User: The target is the bifunctional leucine-rich repeat protein/U2 small nuclear ribonucleoprotein A from Babesia duncani.

Target sequence: MKLTLEIISQARQFLDPTGNRTISLRATKDQYDTIDLSGNNIVKLENFPILPGLKTLIVANNKIAKIGADLADNLPNLTSIVLSGNSISKFADLEPIFRLEHLERLAILDNPVVALEDFYYKVIYNKPCLRYMNFAKVSANDVKAANQLFNMAH

Starting minibinder: MEKNREKLMKKILKIIKRLEDDIEWIIIFLRDLLNSDDSRAYRILYELIKQYMKKNKDDDDDLDDVKIILKEFPEDGGFKEILRALLKKLEK

Predicted structure:
Amino acid sequence: MKLTLEIISQARQFLDPTGNRTISLRATKDQYDTIDLSGNNIVKLENFPILPGLKTLIVANNKIAKIGADLADNLPNLTSIVLSGNSISKFADLEPIFRLEHLERLAILDNPVVALEDFYYKVIYNKPCLRYMNFAKVSANDVKAANQLFNMAH
Amino acid sequence: MEKNREKLMKKILKIIKRLEDDIEWIIIFLRDLLNSDDSRAYRILYELIKQYMKKNKDDDDDLDDVKIILKEFPEDGGFKEILRALLKKLEK
């Protein structure tokens, strides 16, 4: 079952103390395998309840610049995340994503961080179990290339 | 013009299918592109094709055709009509 923007638009929304729009998921029960929050002006990806059944999180076309350190604790079985069209600018800010133990798919097109040299391979180096990166299969040759680029730099 | 558009649509689908083999994820990708503004959707598609070209650098005449066509319709939204037609075909 999929939680969509239409269902969420009936949920409570509020401004945090800095005036940013926030969508509360605190009342969301663990009954959804997919949450789609695309196009919502989200600035920080945080405040999820514990959702062990959630497999897919789609947050495309928001303004996400930061990801909460507790993401993997709250979404422990997440296999797929779509962050395309957001504002993540520092590679270090992806660390909560790399803690997702079961992550198989990451899409992060059109974020400032993609301008980092060898970004594609740097992601693969940090998450070598990834099966798809930016909607493209990750091959054994991709993992070898990532290791060649970054093992020597250590 | 419509014949060229149909050929372009088939070439784009061929490239996407070589990158992603799960039809539901191709549908999710196309929906996300169509929900974004035109310049963002174009940048996302361009980045994907650059990734494909990096992974297939020894080769592929079909990539040259798609690259040229994307250059002809960079930000005017015309490529979205192609993507809508493709999404409609996949949802059948």
């Amino acid at each position: 079952m999929k939680l969509t923007l239409e269902i969420i638009s009936q949920a409570r929304q509020f401004l945090d103390p800095t005036g940013n729009r926030t969508i509360s998921l605190r009342a969301t029960k663990d009954q959804y395998d997919t949450i789609d929050l695309s196009g919502n002006n989200i600035v920080k990806l945080e405040n999820f309840p514990i959702l062990p059944g959630l497999k897919t999180l789609i947050v495309a076309n928001n303004k996400i610049a930061k990801i909460g350190a507790d993401l993997a604790d709250n979404l422990p079985n997440l296999t797929s995340i779509v962050l395309s069209g957001n504002s993540i600018s520092k590679f270090a800010d992806l660390e909560p994503i790399f803690r997702l133990e079961h992550l198989e798919r990451l899409a992060i097109l059109d974020n400032p961080v993609v301008a980092l040299e060898d970004f594609y391979y740097k992601v693969i180096y940090n998450k070598p179990c990834l099966r798809y990166m930016n909607f493209a299969k990750v091959s054994a040759n991709d993992v070898k290339a990532a290791n060649q680029l970054f093992n020597m730099a250590h | 013009m419509e014949k060229n558009r149909e050929k372009l649509m088939k070439k784009i689908l061929k490239i996407i299918k070589r990158l992603e083999d799960d039809i539901e994820w191709i549908i999710i990708f196309l929906r996300d592109l169509l929900n974004s503004d035109d310049s963002r959707a174009y940048r996302i598609l361009y980045e994907l094709i650059k990734q494909y070209m990096k992974k297939n650098k020894d080769d592929d005449d079909d990539l040259d055709d798609v690259k040229i066509i994307l250059k002809e319709f960079p930000e005017d939204g015309g490529f979205k009509e192609i993507l809508r037609a493709l999404l409609k075909k996949l949802e059948k």

Advisor: All structures and binding effects discussed here are predicted by computation, not measured.

User: What does changing binder aspartate 21 to glycine do?

Advisor: Asp21, in a loop, hydrogen-bonds to target Tyr132 and forms a salt bridge with Lys137. The substitution is predicted to be neutral, so the starting design remains the current lead. Gly21 only grazes Tyr132, but binder Glu20 makes new contacts with both target residues, which may compensate.

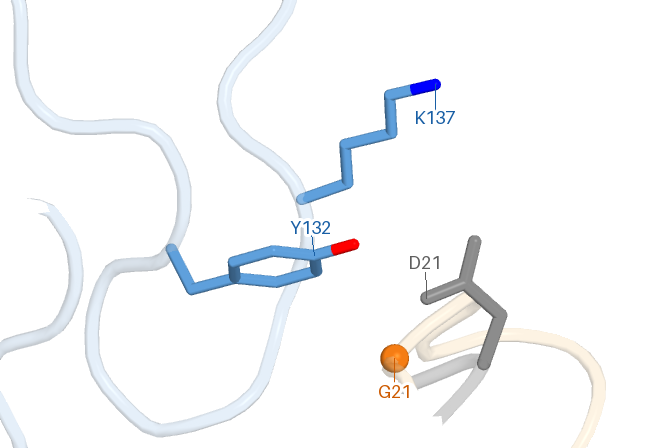
Aspartate 21 to glycine near target Tyr132 and Lys137, with the old side chain gray, the new residue orange and target residues blue. Throughout, dashed lines are the polar contacts of just the one model drawn; the text goes by what most predictions agree on, which may be fewer bonds.

User: And arginine 43 to histidine?

Advisor: Arg43, on helix 3, forms a salt bridge with target Asp110. Predicted affinity falls. His43 makes no lasting contact, probably because it is shorter and mostly uncharged.

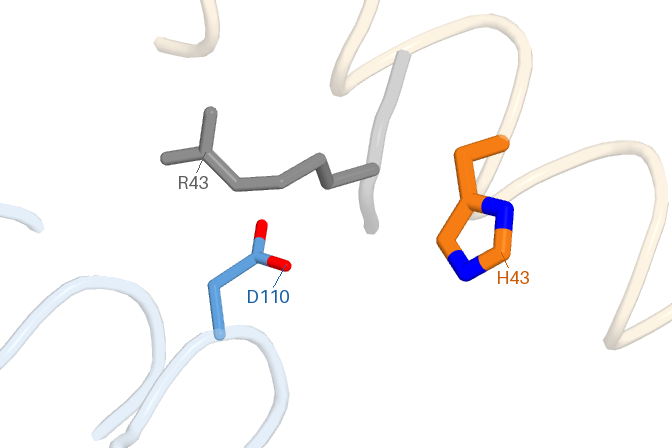
Arginine 43 to histidine, with target Asp110.

User: What about aspartate 32 to glutamate?

Advisor: Asp32, on helix 2, rests against target Ala60, near the like charge of target Asp36. Predicted affinity is about the same, and the substitution is not kept. Glu32 additionally touches target Phe135 and hydrogen-bonds to Ser84, without evident benefit.

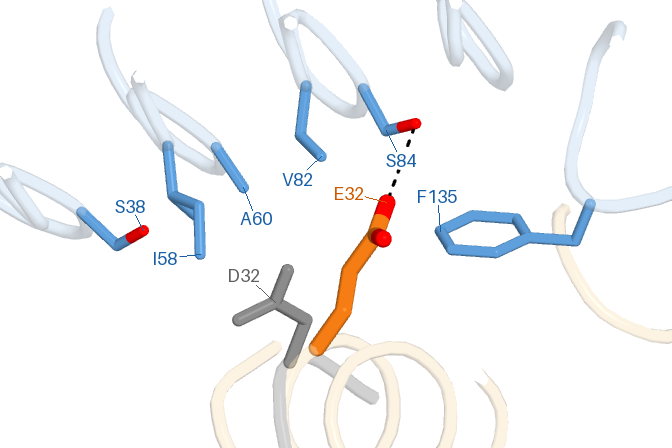
Aspartate 32 to glutamate, with target Ala60, Ser84 and Phe135.

User: How does isoleucine 28 to leucine fare?

Advisor: Ile28, on helix 2, lies against target Ile58. The variant is predicted to bind worse. It cannot be placed reliably on the target, so a need for isoleucine's shape is only a guess.

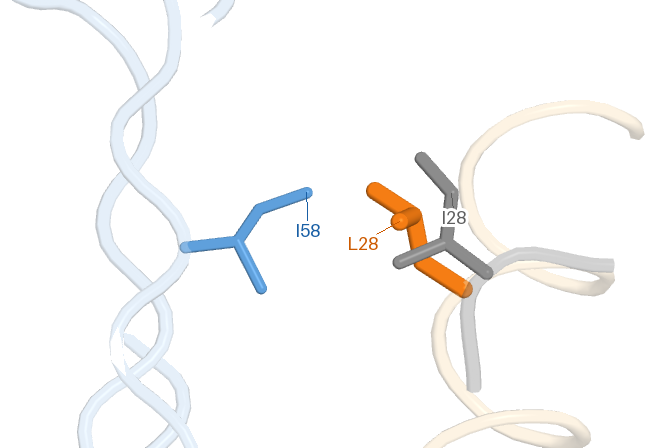
Isoleucine 28 to leucine, with target Ile58.

User: And serine 36 to glutamate?

Advisor: Ser36, in a loop, just brushes target Asn61. The substitution is expected to reduce affinity. Glu36 sits near target Asp110, and the two negative charges probably repel.

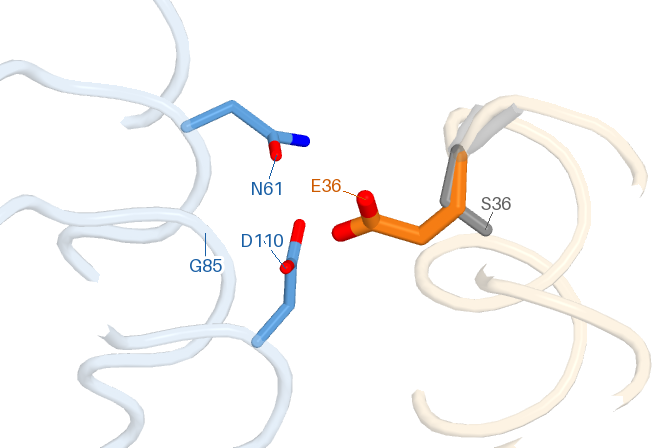
Serine 36 to glutamate near target Asn61 and Asp110, with the old binder overlaid on the new pose.

User: What if serine 36 to alanine is paired with glutamine 51 to leucine?

Advisor: Ser36 brushes target Asn61, while Gln51, on helix 3, leans on target Tyr120. Predicted affinity rises, and this design becomes the current lead. Ala36 grazes target Asp110, and Leu51 stays against Tyr120. A nonpolar side chain may suit that aromatic ring better, although the trial cannot separate the two substitutions.

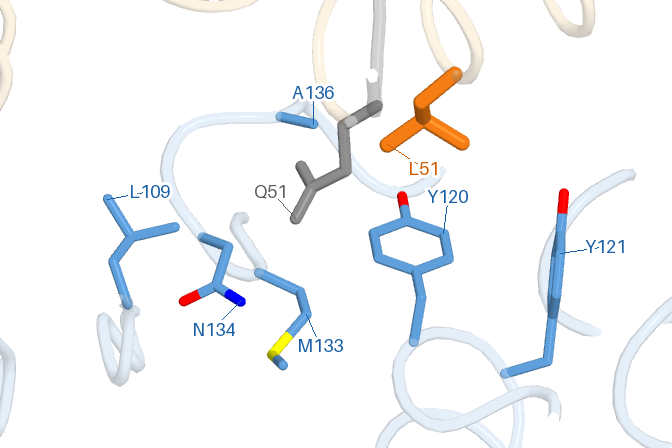
Glutamine 51 to leucine, with target Tyr120 and its surroundings.

User: How about leucine 19 to glutamate with isoleucine 28 to methionine?

Advisor: Leu19, on helix 1, touches target Ala136 and shares a backbone hydrogen bond with Lys137. In the current lead, Ile28 meets target Val82 and Phe135. The pair is predicted to diminish binding sharply. No dependable bound arrangement emerges, so contacts cannot show which substitution is responsible.

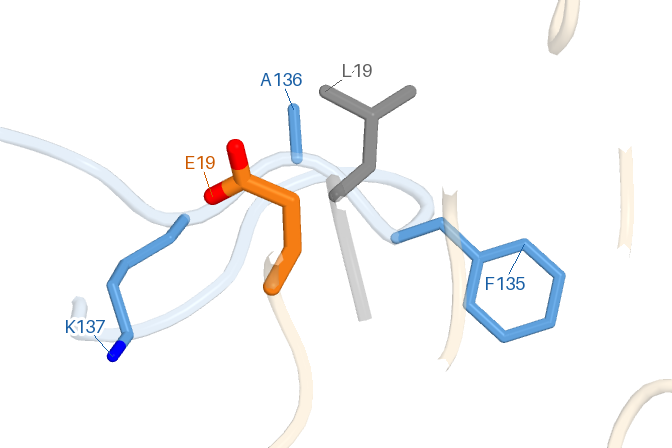
Leucine 19 to glutamate, with target Phe135, Ala136 and Lys137.

User: And phenylalanine 29 to tyrosine with asparagine 35 to histidine?

Advisor: Both sit on helix 2, Phe29 against target Leu109 and Phe135, and Asn35 against target Asn61. The combination is predicted to be deleterious. Tyr29 keeps only Phe135, and His35 has no stable partner. Either loss could matter.

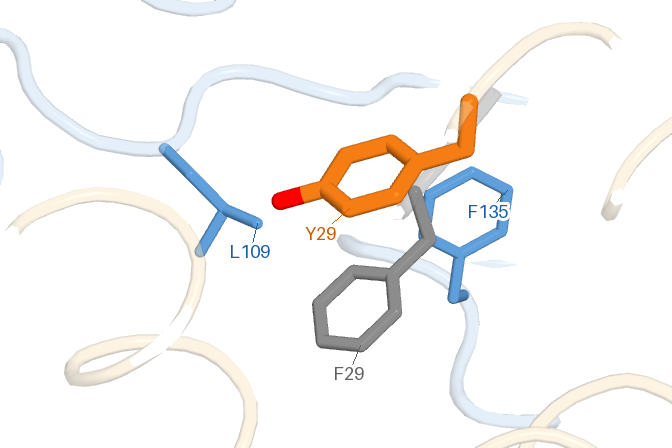
Phenylalanine 29 to tyrosine, with target Leu109 and Phe135.

User: What does leucine 19 to serine do?

Advisor: Leu19 contacts target Ala136 and the backbone of Lys137. Predicted affinity falls. Ser19 loses both interactions and only skims target Tyr132 and Phe135. Leucine's nonpolar bulk may hold the backbone where it can form its hydrogen bond.

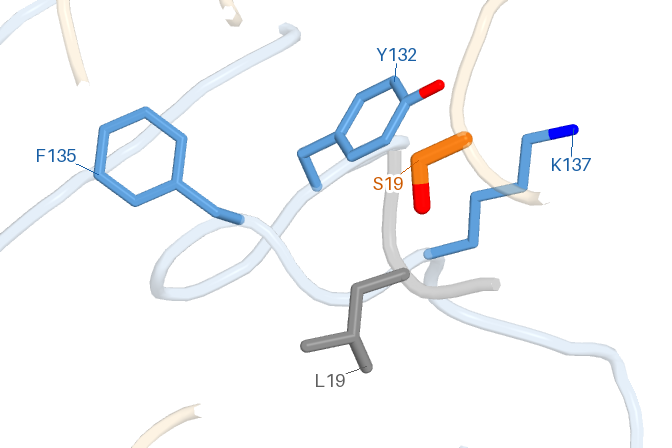
Leucine 19 to serine near target Tyr132, Phe135 and Lys137, with the old binder overlaid on the new pose.

User: And phenylalanine 29 to isoleucine?

Advisor: The Phe29 ring lies against target Leu109 and Phe135. This variant is predicted to bind far worse. Ile29 meets target Ala107, Asn134 and Phe135, while the binder shifts and its Leu19 loses hold of the target. A branched side chain apparently cannot stand in for the flat ring.

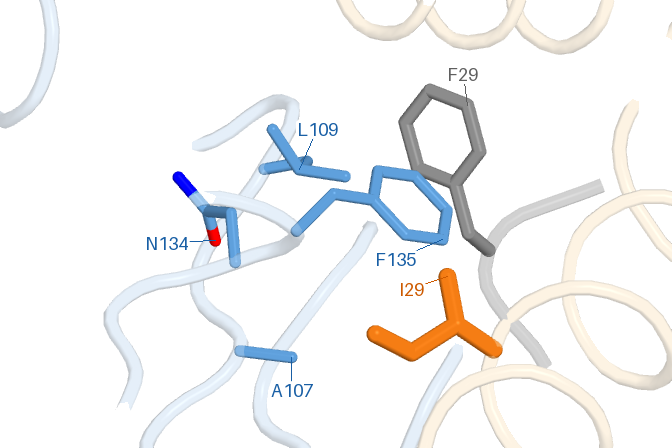
Phenylalanine 29 to isoleucine, with target Ala107, Leu109, Asn134 and Phe135.

User: What about phenylalanine 29 to tyrosine alone?

Advisor: Phe29 again starts on target Leu109 and Phe135. Tyrosine by itself is expected to reduce affinity. It retains Phe135 but loses Leu109, suggesting that the added hydroxyl fits this nonpolar patch poorly.

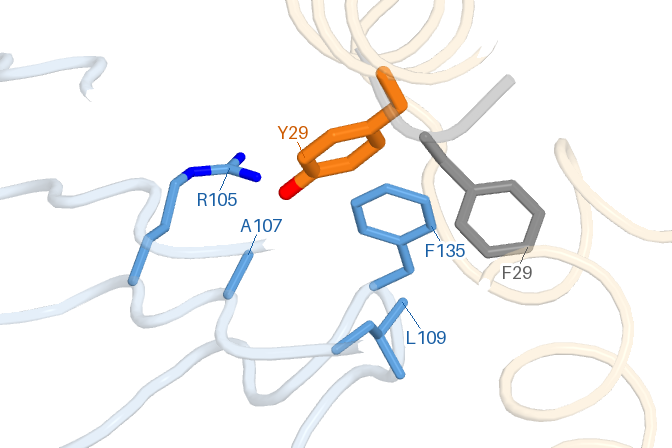
Phenylalanine 29 to tyrosine, with target Arg105, Ala107, Leu109 and Phe135.

User: How does glutamate 47 to glutamine fare?

Advisor: Glu47, on helix 3, has no persistent target contact in the current lead. The substitution is predicted to boost binding greatly and is carried forward. Gln47 settles against target Asp110 and hydrogen-bonds to its backbone. Glu47 lay near that aspartate in the starting design, so removing the charge probably relieves repulsion. Binder Asp21 also regains its salt bridge with target Lys137.

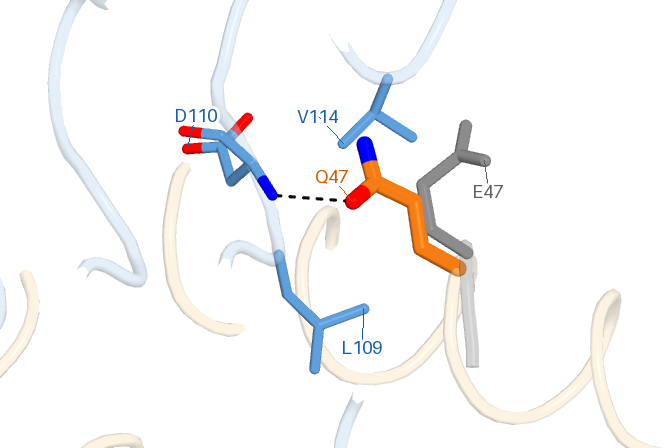
Glutamate 47 to glutamine near target Leu109, Asp110 and Val114, with the old binder overlaid on the new pose.

User: And arginine 40 to tyrosine with leucine 48 to tyrosine?

Advisor: On helix 3, Arg40 hydrogen-bonds to the backbone of target Gly85 and pairs with Asp110, while Leu48 grazes target Leu109, Asn134 and Phe135. Predicted affinity falls steeply. The binder shifts, with Tyr40 against target Asn61, Ser84 and Gly85, and Tyr48 against Phe135. The lost salt bridge and the added bulk are both plausible causes.

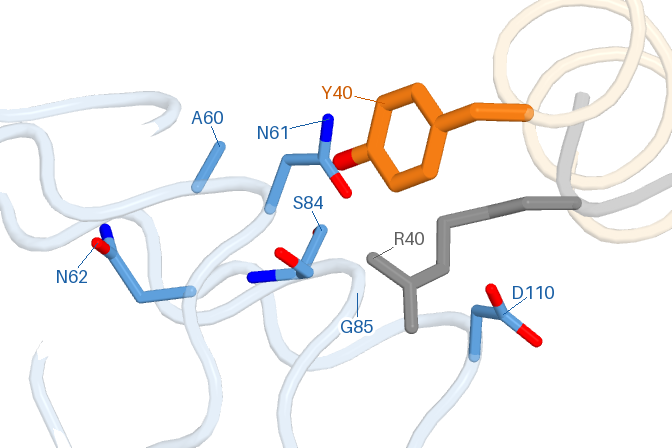
Arginine 40 to tyrosine, with target Asn61, Ser84, Gly85 and Asp110.

User: What about leucine 19 to aspartate with isoleucine 26 to leucine?

Advisor: Leu19 engages target Ala136 and Lys137, whereas Ile26, on helix 2, has no regular target contact. The design is predicted to bind much worse. Asp19 hydrogen-bonds to target Tyr132 and forms a salt bridge with Lys137, and Leu26 stays out of contact. These polar links may not replace leucine's packing and backbone bond, though Leu26 could also contribute.

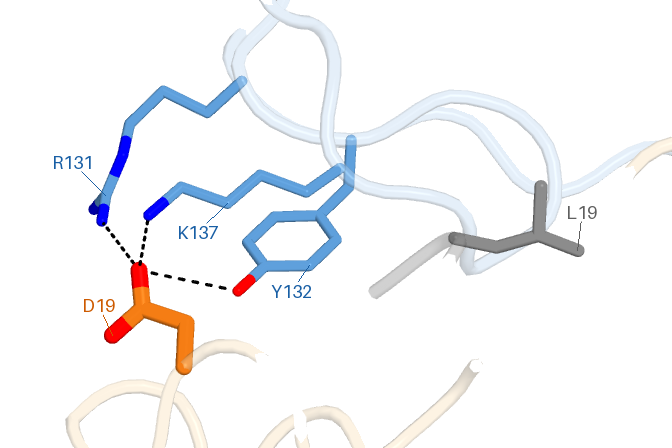
Leucine 19 to aspartate near target Arg131, Tyr132 and Lys137, with the old binder overlaid on the new pose.

User: And aspartate 21 to asparagine?

Advisor: Asp21 now touches and hydrogen-bonds to target Tyr132, besides pairing with Lys137. The substitution is predicted to diminish binding. Asn21 keeps only the hydrogen bond. The lost charge may matter in this lead, but glycine is neutral in the starting design, so the salt bridge alone is an incomplete explanation.

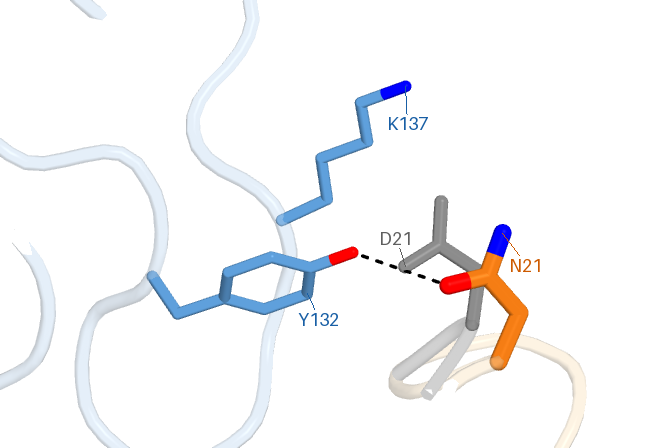
Aspartate 21 to asparagine, with target Tyr132 and Lys137.

User: What does isoleucine 44 to methionine do?

Advisor: Ile44, on helix 3, sits against target Leu109 and Asp110. Methionine is expected to enhance affinity and joins the current lead. Met44 keeps both contacts and reaches target Ser84, while binder Phe29 regains contact with Leu109. The longer, flexible side chain probably fills this space better.

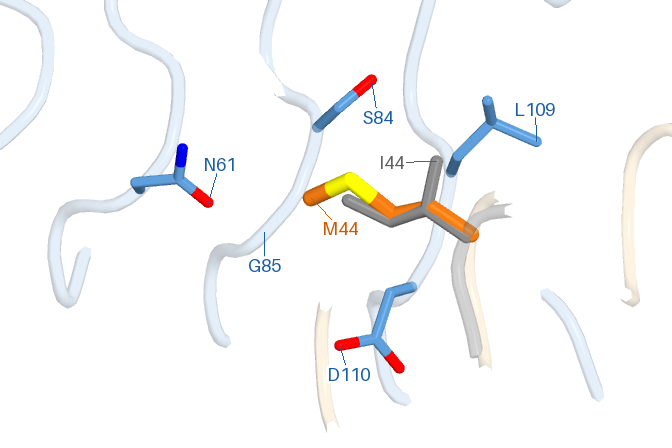
Isoleucine 44 to methionine, with target Ser84, Leu109 and Asp110.

User: How about alanine 36 to serine with tyrosine 52 to leucine?

Advisor: Ala36 lightly touches target Asn61, and Tyr52, on helix 3, has no consistent target partner. Together the substitutions are predicted to be strongly deleterious. Ser36 still only brushes Asn61, and Leu52 remains out of contact. Binder Lys54 loses its contact with target Tyr121, but the contacts do not explain so large an effect.

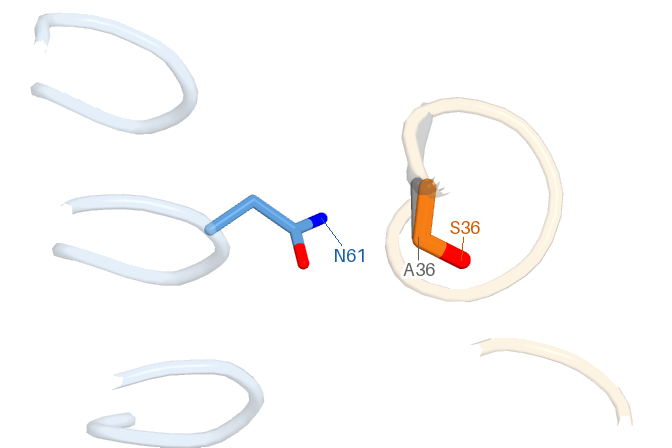
Alanine 36 to serine, with target Asn61.

User: And leucine 19 to aspartate with tryptophan 25 to phenylalanine?

Advisor: Leu19 meets target Ala136 and Lys137, while Trp25, on helix 2, covers target Thr56, Ser80, Val82 and Arg105. Predicted affinity falls. Asp19 makes only glancing contacts, and Phe25 trades Val82 for target Phe135. Losing leucine could account for this, so the smaller ring's own effect is unknown.

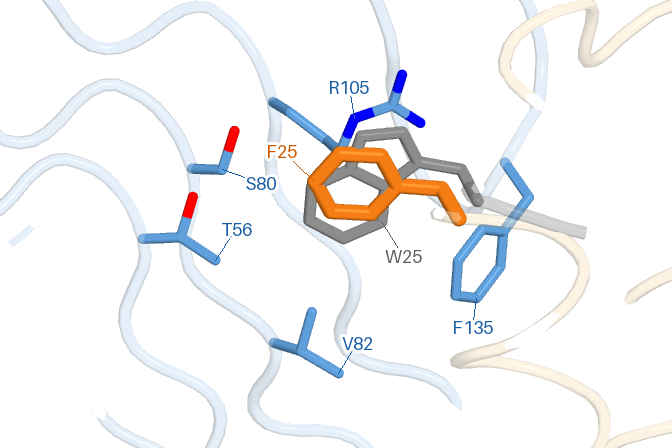
Tryptophan 25 to phenylalanine, with target Thr56, Ser80, Val82, Arg105 and Phe135.

User: Which design comes out best overall?

Advisor: It carries serine 36 to alanine, isoleucine 44 to methionine, glutamate 47 to glutamine and glutamine 51 to leucine. It is predicted to bind far better than the starting design, with a confidently modelled interface.

Final sequence: MEKNREKLMKKILKIIKRLEDDIEWIIIFLRDLLNADDSRAYRMLYQLIKLYMKKNKDDDDDLDDVKIILKEFPEDGGFKEILRALLKKLEK

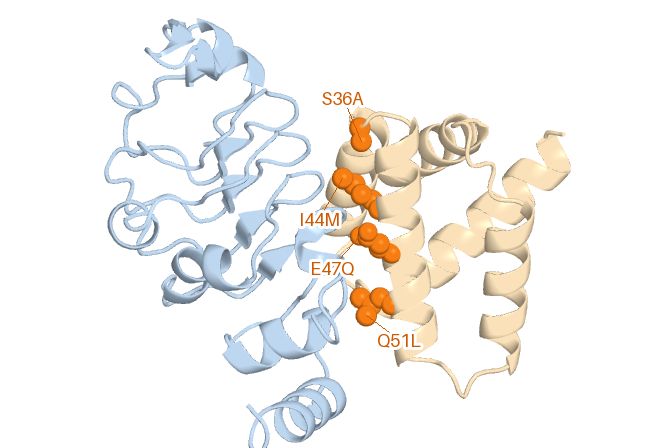
The final complex, with the target pale blue, the binder pale orange and side chains that differ from the start as orange spheres.

User: What does this target want from a binder?

Advisor: Around target Asp110, the predictions favor positive or neutral partners: binder Arg40 and Arg43 for salt bridges, and Gln47 for a hydrogen bond to the backbone. They disfavor glutamate nearby, at binder position 36 or 47.

They also favor well-fitted nonpolar side chains: Leu19 on target Ala136, Ile28 on target Ile58, Phe29 on target Leu109 and Phe135, and Met44 spanning target Ser84 and Leu109. Leu51 on target Tyr120 is supported only together with Ala36. Binder Trp25 covers the target's strands and Asp21 links to target Tyr132 and Lys137, though the case for each is less clear.

The predictions argue against polar replacements for Leu19, reshaping Ile28 or Phe29 even conservatively, and placing tyrosines at binder positions 40 and 48 together.